# Editing a helical minibinder against an AraC effector-binding domain protein

The target was an AraC effector-binding domain-containing protein from Staphylococcaceae, possibly a single domain of it.

Target sequence: MAYEVKHLEELTVVGEKRSYDSIEDAQQKSQQFWTGFKQSDQRARLTIEADDQFQGFFGIYFPTDNGVDYMIGVSSARETSEWTSHHIPAGNYLVFEAGRPVSREIQRITNEAYEVIIPASQHDLRNAPEFEYYPFGNVTAADYTAEMWIPVE

Starting binder, 66 residues: MESERTISAKIRRARRELAEAEREAARGLLEDPFNRRYRRDLYELLEELLERRERVRRRDRDRDDA

Predicted starting complex, target first:
Amino acid sequence: MAYEVKHLEELTVVGEKRSYDSIEDAQQKSQQFWTGFKQSDQRARLTIEADDQFQGFFGIYFPTDNGVDYMIGVSSARETSEWTSHHIPAGNYLVFEAGRPVSREIQRITNEAYEVIIPASQHDLRNAPEFEYYPFGNVTAADYTAEMWIPVE
Amino acid sequence: MESERTISAKIRRARRELAEAEREAARGLLEDPFNRRYRRDLYELLEELLERRERVRRRDRDRDDA
């Protein structure tokens, strides 16, 4: 499985955040969160907040003392009272591409990255939020790809 | 509240997303049960944004006349 190393400057994200008991809990339940988000007007309302740094949705894992917060968000230089905002620190990432079916492939790729690829590499994990990136566009296209971004030193 | 520049950026984003969603619909993408809802919400939001931008432009003209 191939990956790229990318450097990301500090990024502000805004969106809707939910708390979960663990990363596994978030992975299990985030599909329902996404479905509800897309069935509501929140999809359109959040999409228009996106700036041009990233043209897509993020699924971001923020570690907490008792679990993880998962955010459906967009990159935005503007903070508003409508959306929760967070800063993503600057740093390096391993970036893995995920084809269709995107949800299953993201999970497969994430597991392989942590269990096999990263341990066999010279990269050290960095203490920063990891995230999924879903570009805007036709998500049903045969060639649609999402990305999994894992923070490294 | 919001500047005209910010509202205009949101209008541009909404138009780009609406155009993409309309292309998907024209391809007969009955596989996306959310596409019609999304297009409707974008249309309504775009109308709201255009009205908001006009209010800001009017406010700015009034301030310039003072």
């Amino acid at each position: 499985m191939a990956y790229e190393v990318k450097h990301l400057e500090e990024l502000t994200v805004v969106g809707e955040k939910r708390s979960y008991d663990s990363i596994e809990d978030a992975q299990q339940k985030s599909q329902q969160f996404w479905t509800g988000f897309k069935q509501s007007d929140q999809r359109a309302r959040l999409t228009i907040e996106a700036d041009d740094q990233f043209q897509g949705f993020f699924g971001i894992y923020f570690p907490t003392d008792n679990g993880v917060d998962y955010m459906i968000g967009v990159s935005s230089a503007r903070e508003t009272s409508e959306w929760t905002s967070h800063h993503i620190p600057a740093g390096n990432y391993l970036v893995f591409e995920a084809g269709r079916p995107v949800s299953r492939e993201i999970q497969r790729i994430t597991n392989e990255a942590y269990e096999v690829i990263i341990p066999a590499s010279q990269h050290d994990l960095r203490n920063a939020p990891e995230f999924e990136y879903y570009p805007f566009g036709n998500v049903t296209a045969a060639d649609y790809t999402a990305e999994m971004w894992i923070p490294v030193e | 509240m919001e500047s005209e520049r910010t509202i205009s950026a949101k209008i541009r984003r909404a138009r780009r997303e609406l155009a993409e969603a309309e292309r998907e619909a024209a391809r007969g993408l009955l596989e996306d049960p959310f596409n019609r809802r999304y297009r409707r919400d974008l249309y309504e939001l775009l109308e709201e944004l255009l009205e908001r931008r006009e209010r800001v432009r009017r406010r700015d003209r009034d301030r310039d006349d003072a």

The site centred on a target helix running through Q39, D41, R43, A44, R45, T47, I48 and E49, flanked by target loops bearing D52, Q55, R78 and F136 to N138. On the binder's first helix, K10 and R13 lay against target I48 and formed salt bridges with target E49 and D52, respectively. On its second helix, Y38, L42 and L45 gathered around target A44.

All structures and outcomes here are model predictions, plausible but untested by experiment. Each variant was made from the baseline, the best design up to that point, and compared with it. Residues belong to the binder unless marked as the target's.

## 1. E17V/E24L/D41H

E17V/E24L/D41H outperformed the starting design in silico and became the baseline. On the first helix, E17 had rested against target T47 and F136, while V17 met target T47 and I48, plausibly a better match for these uncharged side chains. L24 grazed target G137 and N138, where E24 had made no lasting contact. On the second helix, H41 removed an acid from beside target D41 and hydrogen-bonded to the backbone of target S40. Any of these edits could have contributed.

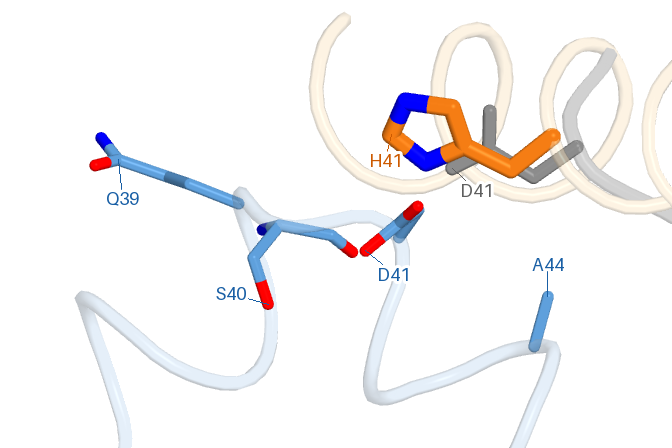
D41H near target Q39, S40, D41 and A44, with the old side chain gray, the new one orange and target residues blue. Only one of the repeated predictions is pictured each time, with dashes for its possible hydrogen bonds; the description keeps to bonds found in a majority of the models.

## 2. R13K/Y38M/E48D

Predicted affinity was lower for R13K/Y38M/E48D, and the baseline stood. K13 stayed against target I48, but its backbone hydrogen-bond partner changed from target I48 to A50. M38 covered target R43 and A44 as the tyrosine had, and also reached target T47. On the second helix, D48 lost the salt bridge from E48 to target R45, probably for lack of reach, which may account for part of the decline.

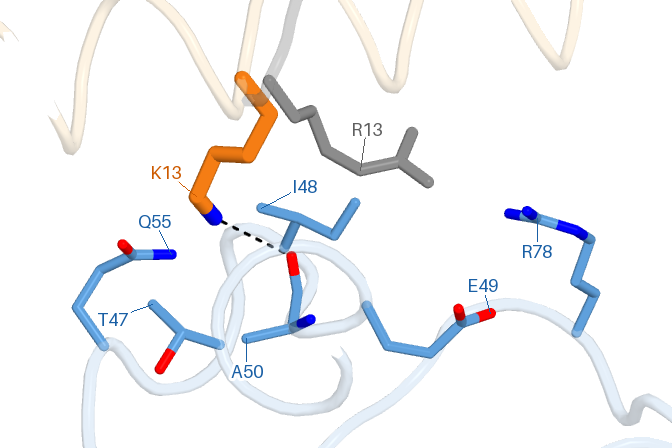
R13K beside target I48, A50 and R78.

## 3. R13Q/L29E

R13Q/L29E was superior by the score, and both edits were carried forward. R13 had placed its positive charge near target R78. Neutral Q13 avoided that, fitted against target I48 and A50, and hydrogen-bonded to target Q55 and the backbone of target T47. In the binder's loop, E29 replaced a glancing leucine contact with a hydrogen bond to target N138. R16 also gained a salt bridge to target D52, although H41 let go of target S40. Better polar pairing probably explained the gain.

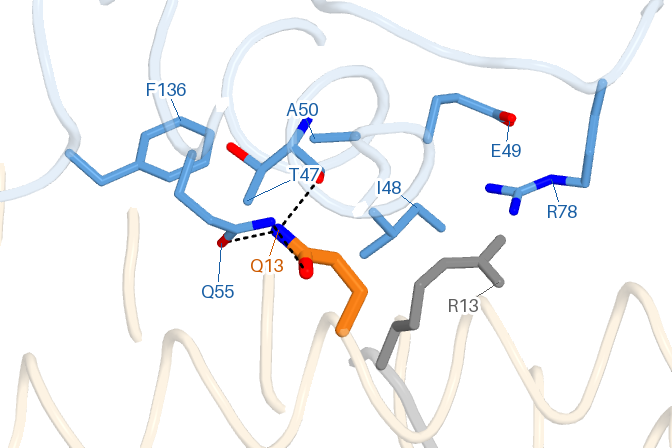
R13Q among target T47, I48, A50, Q55 and R78.

## 4. A14S/L45E/L49F

A14S/L45E/L49F was a far poorer predicted binder and was discarded. It could not be placed reliably on the target, so its contacts were unknown. In the baseline, L45 sat against target A44 and R45, while A14 and L49 only brushed target I48. Putting a charge into this largely nonpolar patch was a plausible cause, but the added hydroxyl at 14 or ring at 49 could also have mattered.

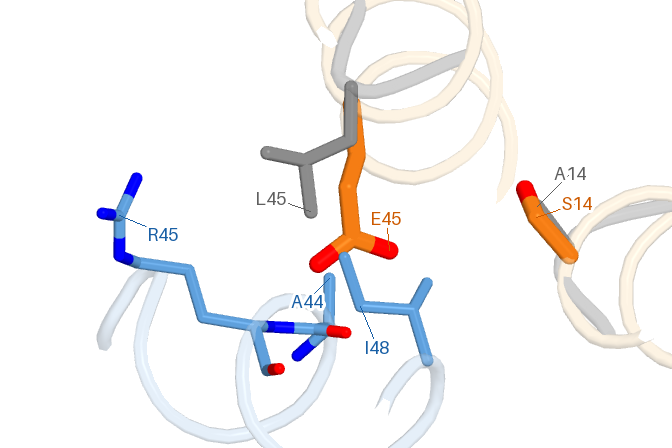
L45E and A14S overlaid on the baseline pose, with target A44, R45 and I48.

## 5. L42I/L49I

L42I/L49I underperformed the baseline by a wide margin in silico. L42 had nestled against target A44 and T47, and L49 had skimmed target I48, but the variant gave no dependable binding geometry. Isoleucine is as nonpolar as leucine and branches closer to the backbone, so side-chain shape or helix stability may have been at issue.

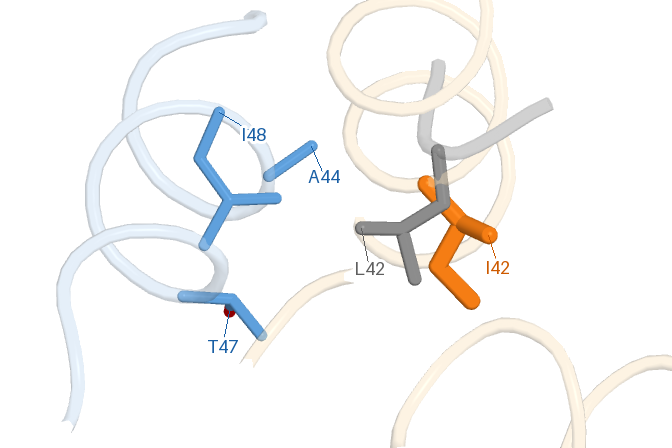
L42I superimposed on the baseline pose beside target A44, T47 and I48.

## 6. Y38L/H41D/A66N

Y38L/H41D/A66N was predicted to be harmless, but brought no gain and was not kept. L38 held on to target R43 and A44 while giving up the tyrosine's packing and hydrogen bond with target T47. Binder D41 touched target D41 as the histidine had, and terminal position 66 remained outside the interface. New contacts from F34 to target K38 and from R37 to target Q39 may have offset the losses.

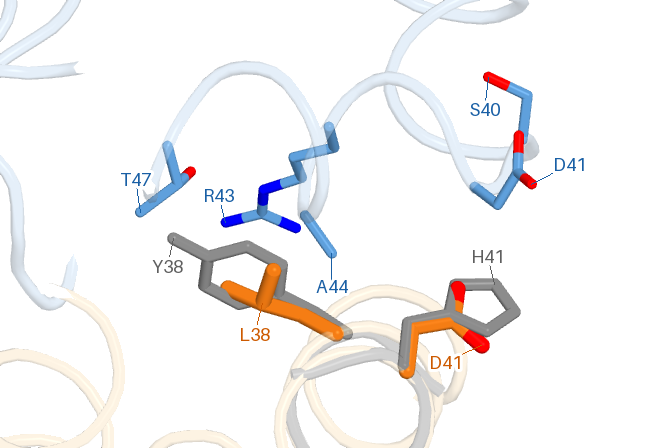
Y38L and H41D facing target D41, R43, A44 and T47.

## 7. Q13R/H41D

Q13R/H41D, which restored two starting residues, was inferior by the score. R13 formed a salt bridge with target E49 and a hydrogen bond to the backbone of target I48, replacing the glutamine's bonds to target T47 and Q55. Position 41 kept its contact with target D41. Because H41D had been tolerated in variant 6, arginine seemed the likelier cause, though neither edit was tested alone.

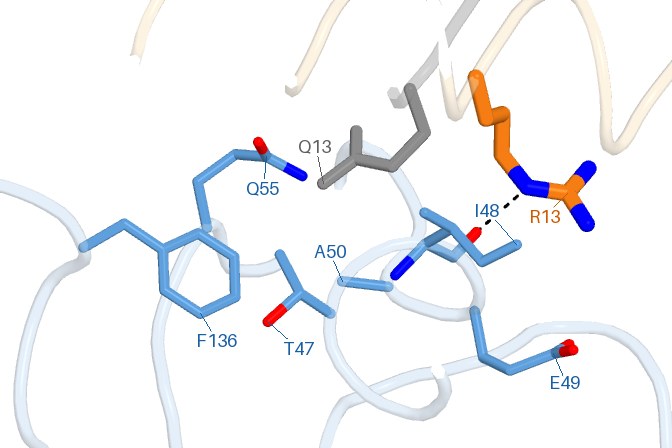
Q13R with target T47, I48, E49 and Q55.

## 8. T6V/L24Q/L42V

With T6V/L24Q/L42V, predicted affinity fell below the baseline's. V6 touched target R78 as the threonine had, and position 24 moved from target G137 to N138. The shorter V42 still reached target A44 but no longer T47, while V17 lost both target T47 and F136. Thinner packing around target T47 was a reasonable explanation.

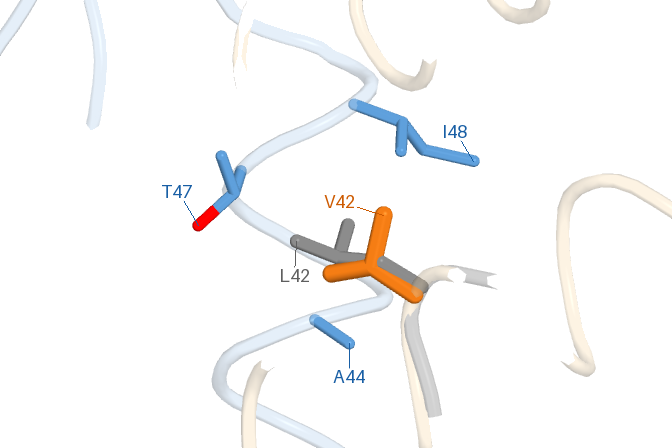
L42V next to target A44, T47 and I48.

## 9. K10F/Q13W/H41K

K10F/Q13W/H41K was predicted to be very harmful, and no trustworthy complex emerged. Phenylalanine could not supply the salt bridge from K10 to target E49, and tryptophan was unlikely to reproduce the hydrogen bonds of Q13. Two large rings on neighbouring helical turns might also have crowded target I48. Any attraction between K41 and target D41 was apparently too little to compensate.

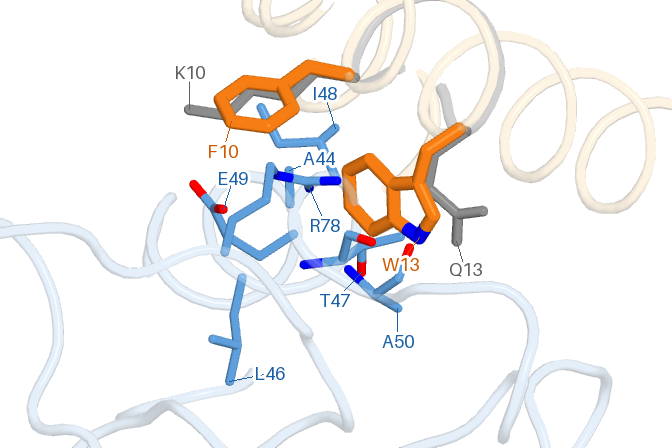
Q13W and K10F placed on the baseline pose, near target T47, I48, E49 and R78.

## 10. R16M/E29K/L45I

R16M/E29K/L45I underperformed in silico. M16 stayed against target Q55 but could not keep the salt bridge to target D52, and K29 only grazed target N138, to which E29 had hydrogen-bonded. I45 retained target A44 and R45 and added target I48. The lost polar links, along with looser packing at V17, L24 and Y38, probably outweighed that addition.

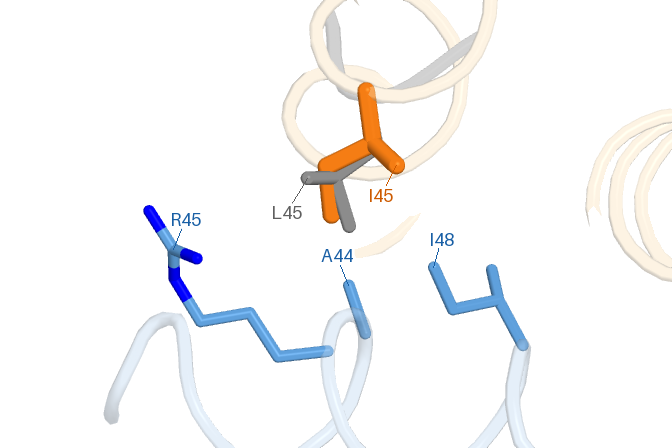
L45I alongside target A44, R45 and I48.

## 11. E29A/Y38N

E29A/Y38N made a poorer predicted binder than the baseline. A29, with no polar side chain, lost the hydrogen bond to target N138. N38 touched target R43 and bonded to the backbone of target A44, but lacked the ring's packing against target A44 and T47. L42 also parted from target T47. Both edits shrank a contacting side chain, and either could have been responsible.

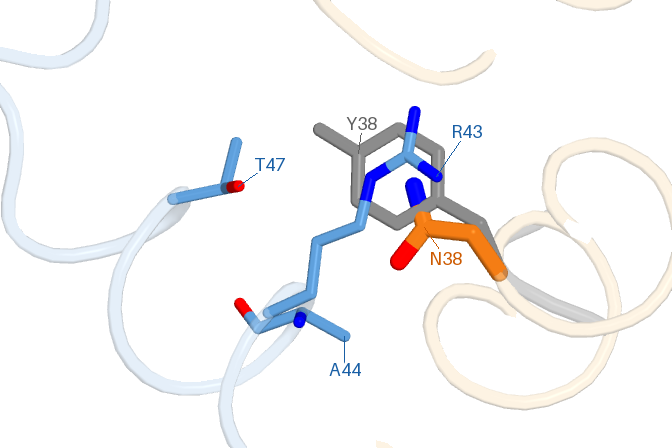
Y38N by target R43, A44 and T47.

## 12. F34D/Y38L/H41D

By the score, F34D/Y38L/H41D was inferior to the baseline. L38 and D41 made the same contacts as in variant 6, which had come out level, so the comparison pointed to F34D. Near the start of the second helix, F34 had leaned on target Q39, whereas D34 made only marginal contact with target K38 and R43. The ring's broad surface was apparently worth more than an acid near those basic residues.

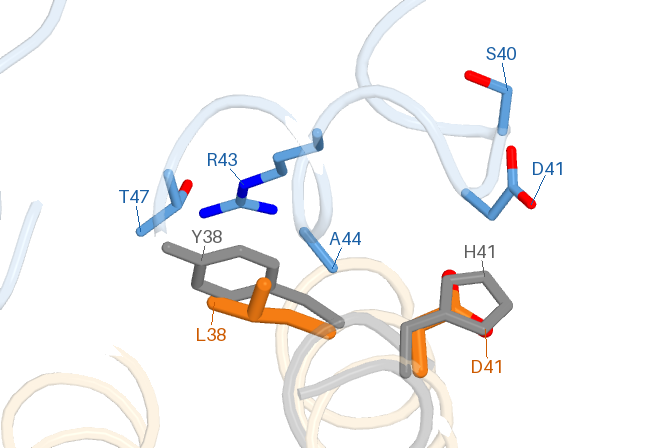
Y38L and H41D with target S40, D41, R43, A44 and T47.

## 13. K10R/Y38L

Predicted affinity was much lower for K10R/Y38L. The binder shifted, leaving R10 without the lysine's hold on target I48 and E49, and L38 away from target R43, A44 and T47. Q13 lost its hydrogen bonds too. Y38L had been tolerated in variant 6, which suggested K10R or the combination as the cause, but the contacts did not explain why the binder moved.

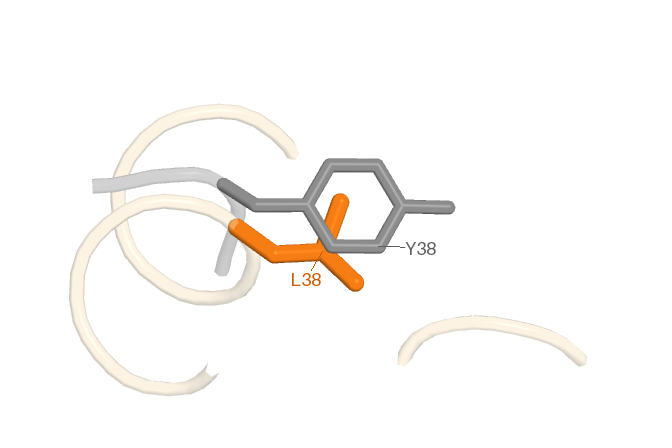
Y38L, with the baseline binder overlaid on the variant's pose and no target residue near enough to draw.

## 14. Q13F/R16E/L42F

Q13F/R16E/L42F was far inferior by the score, and the binder docked differently. F13 lay against target T47, F57, F136 and G137 without the glutamine's hydrogen bonds. E16 bonded to the backbone of target N138, where R16 had paired with target D52, and position 42 exchanged target T47 for R43 while keeping target A44. Repulsion from target D52 and the added aromatic bulk could each have disfavored the earlier arrangement.

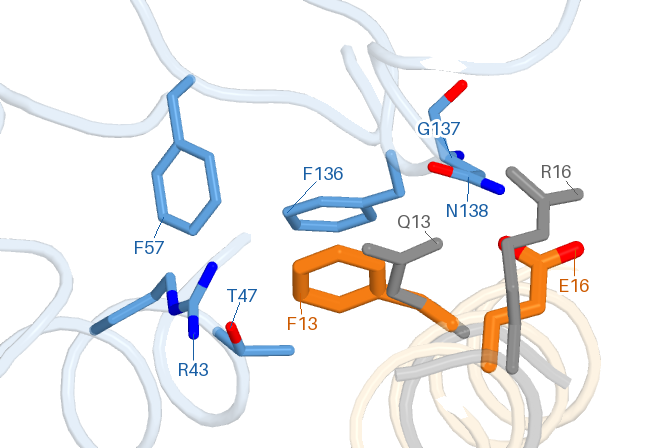
Q13F and R16E near target T47, F57, F136, G137 and N138, with the baseline binder overlaid on the variant's pose.

## 15. Q13M/H41N

Q13M/H41N performed about as well as the baseline in silico and was not adopted. M13 fitted against target I48, A50 and Q55 without hydrogen bonds, and N41 kept the contact with target D41. Packing by a flexible, uncharged side chain could apparently stand in for the glutamine's polar bonds.

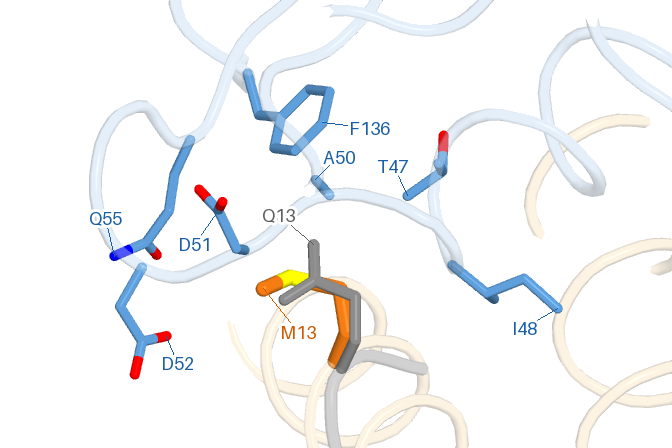
Q13M among target T47, I48, A50 and Q55.

## 16. K10R/V17Q/H41D

K10R/V17Q/H41D was predicted to be harmful. R10 preserved the salt bridge to target E49 but came close to the like charge of target R78. Q17 kept the valine's contacts with target T47 and F136 and added a hydrogen bond to target Q55, while position 41 still touched target D41. However, target T47 lost its hydrogen bond from Y38 and its contact with L42. Those losses and the repulsion may have outweighed the new bond.

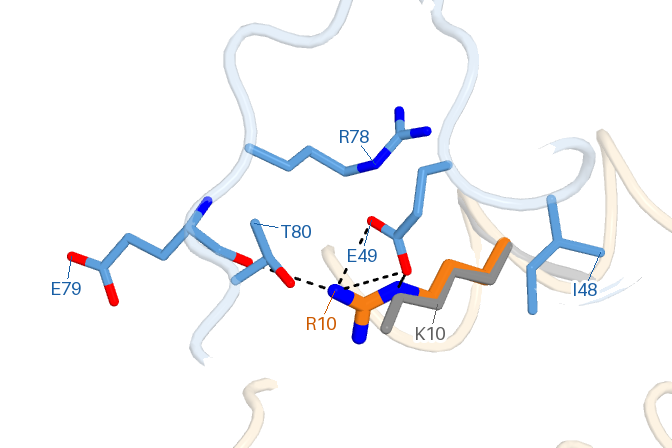
K10R near target I48, E49 and R78.

## 17. R16E/L24V/Y38H

R16E/L24V/Y38H was a much poorer predicted binder and took up another binding mode. E16 lay against target G137 and N138 instead of pairing with target D52, and V24 lost the leucine's contact with target G137. H38 met target D41 in place of target R43, A44 and T47. Both variants carrying R16E had docked differently, which implicated the charge reversal without isolating it.

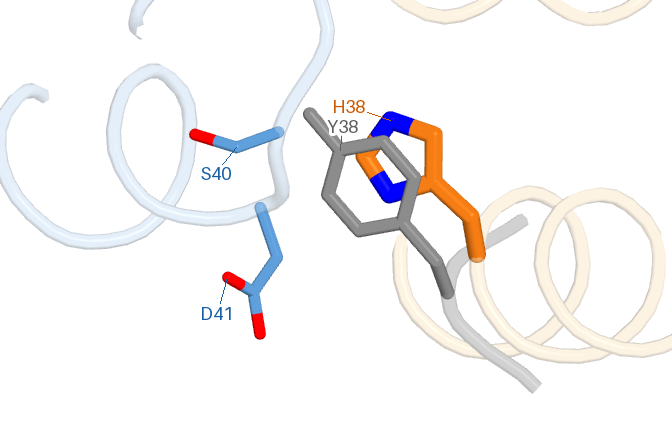
Y38H beside target S40 and D41, with the baseline binder overlaid on the variant's pose.

## The final design and what the target favors

The best design was variant 3, carrying R13Q/E17V/E24L/L29E/D41H relative to the start. It outperformed the starting binder in silico, and its interface was predicted with confidence.

Final sequence: MESERTISAKIRQARRVLAEAERLAARGELEDPFNRRYRRHLYELLEELLERRERVRRRDRDRDDA

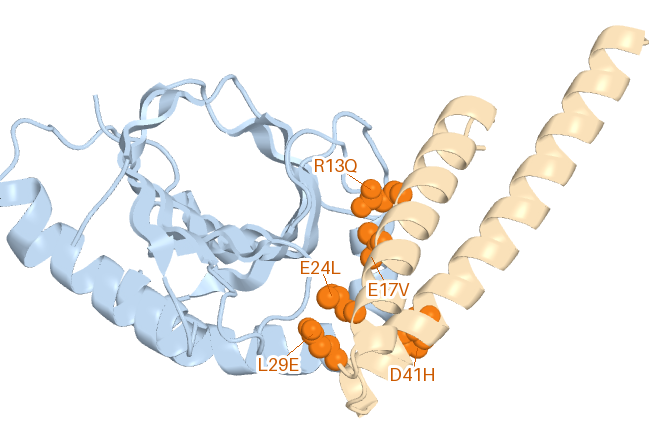
The whole final complex, with the target pale blue, the binder pale orange and side chains that differ from the start as orange spheres.

The predictions favor a binder that covers target A44, T47 and I48 with well-fitted, uncharged side chains, although edits always came in groups and each preference is an inference. On the second helix, that means leucines at 42 and 45, phenylalanine at 34 and tyrosine at 38, where leucine was tolerated in one setting. Position 41 appears permissive, with histidine, asparagine and aspartate all found in comparable designs. On the first helix, the predictions favor flexible, neutral glutamine or methionine at 13, with nonpolar valine at 17 and leucine at 24 facing the target loop at F136 and G137.

Around this core, they favor matched polar partners: K10 for target E49, R16 for target D52 and E29 for target N138. They argue against aromatic bulk at 13, arginine at 10 or 13 near target R78, acids at 16, 34 or 45, and changes to the size or branching of L42.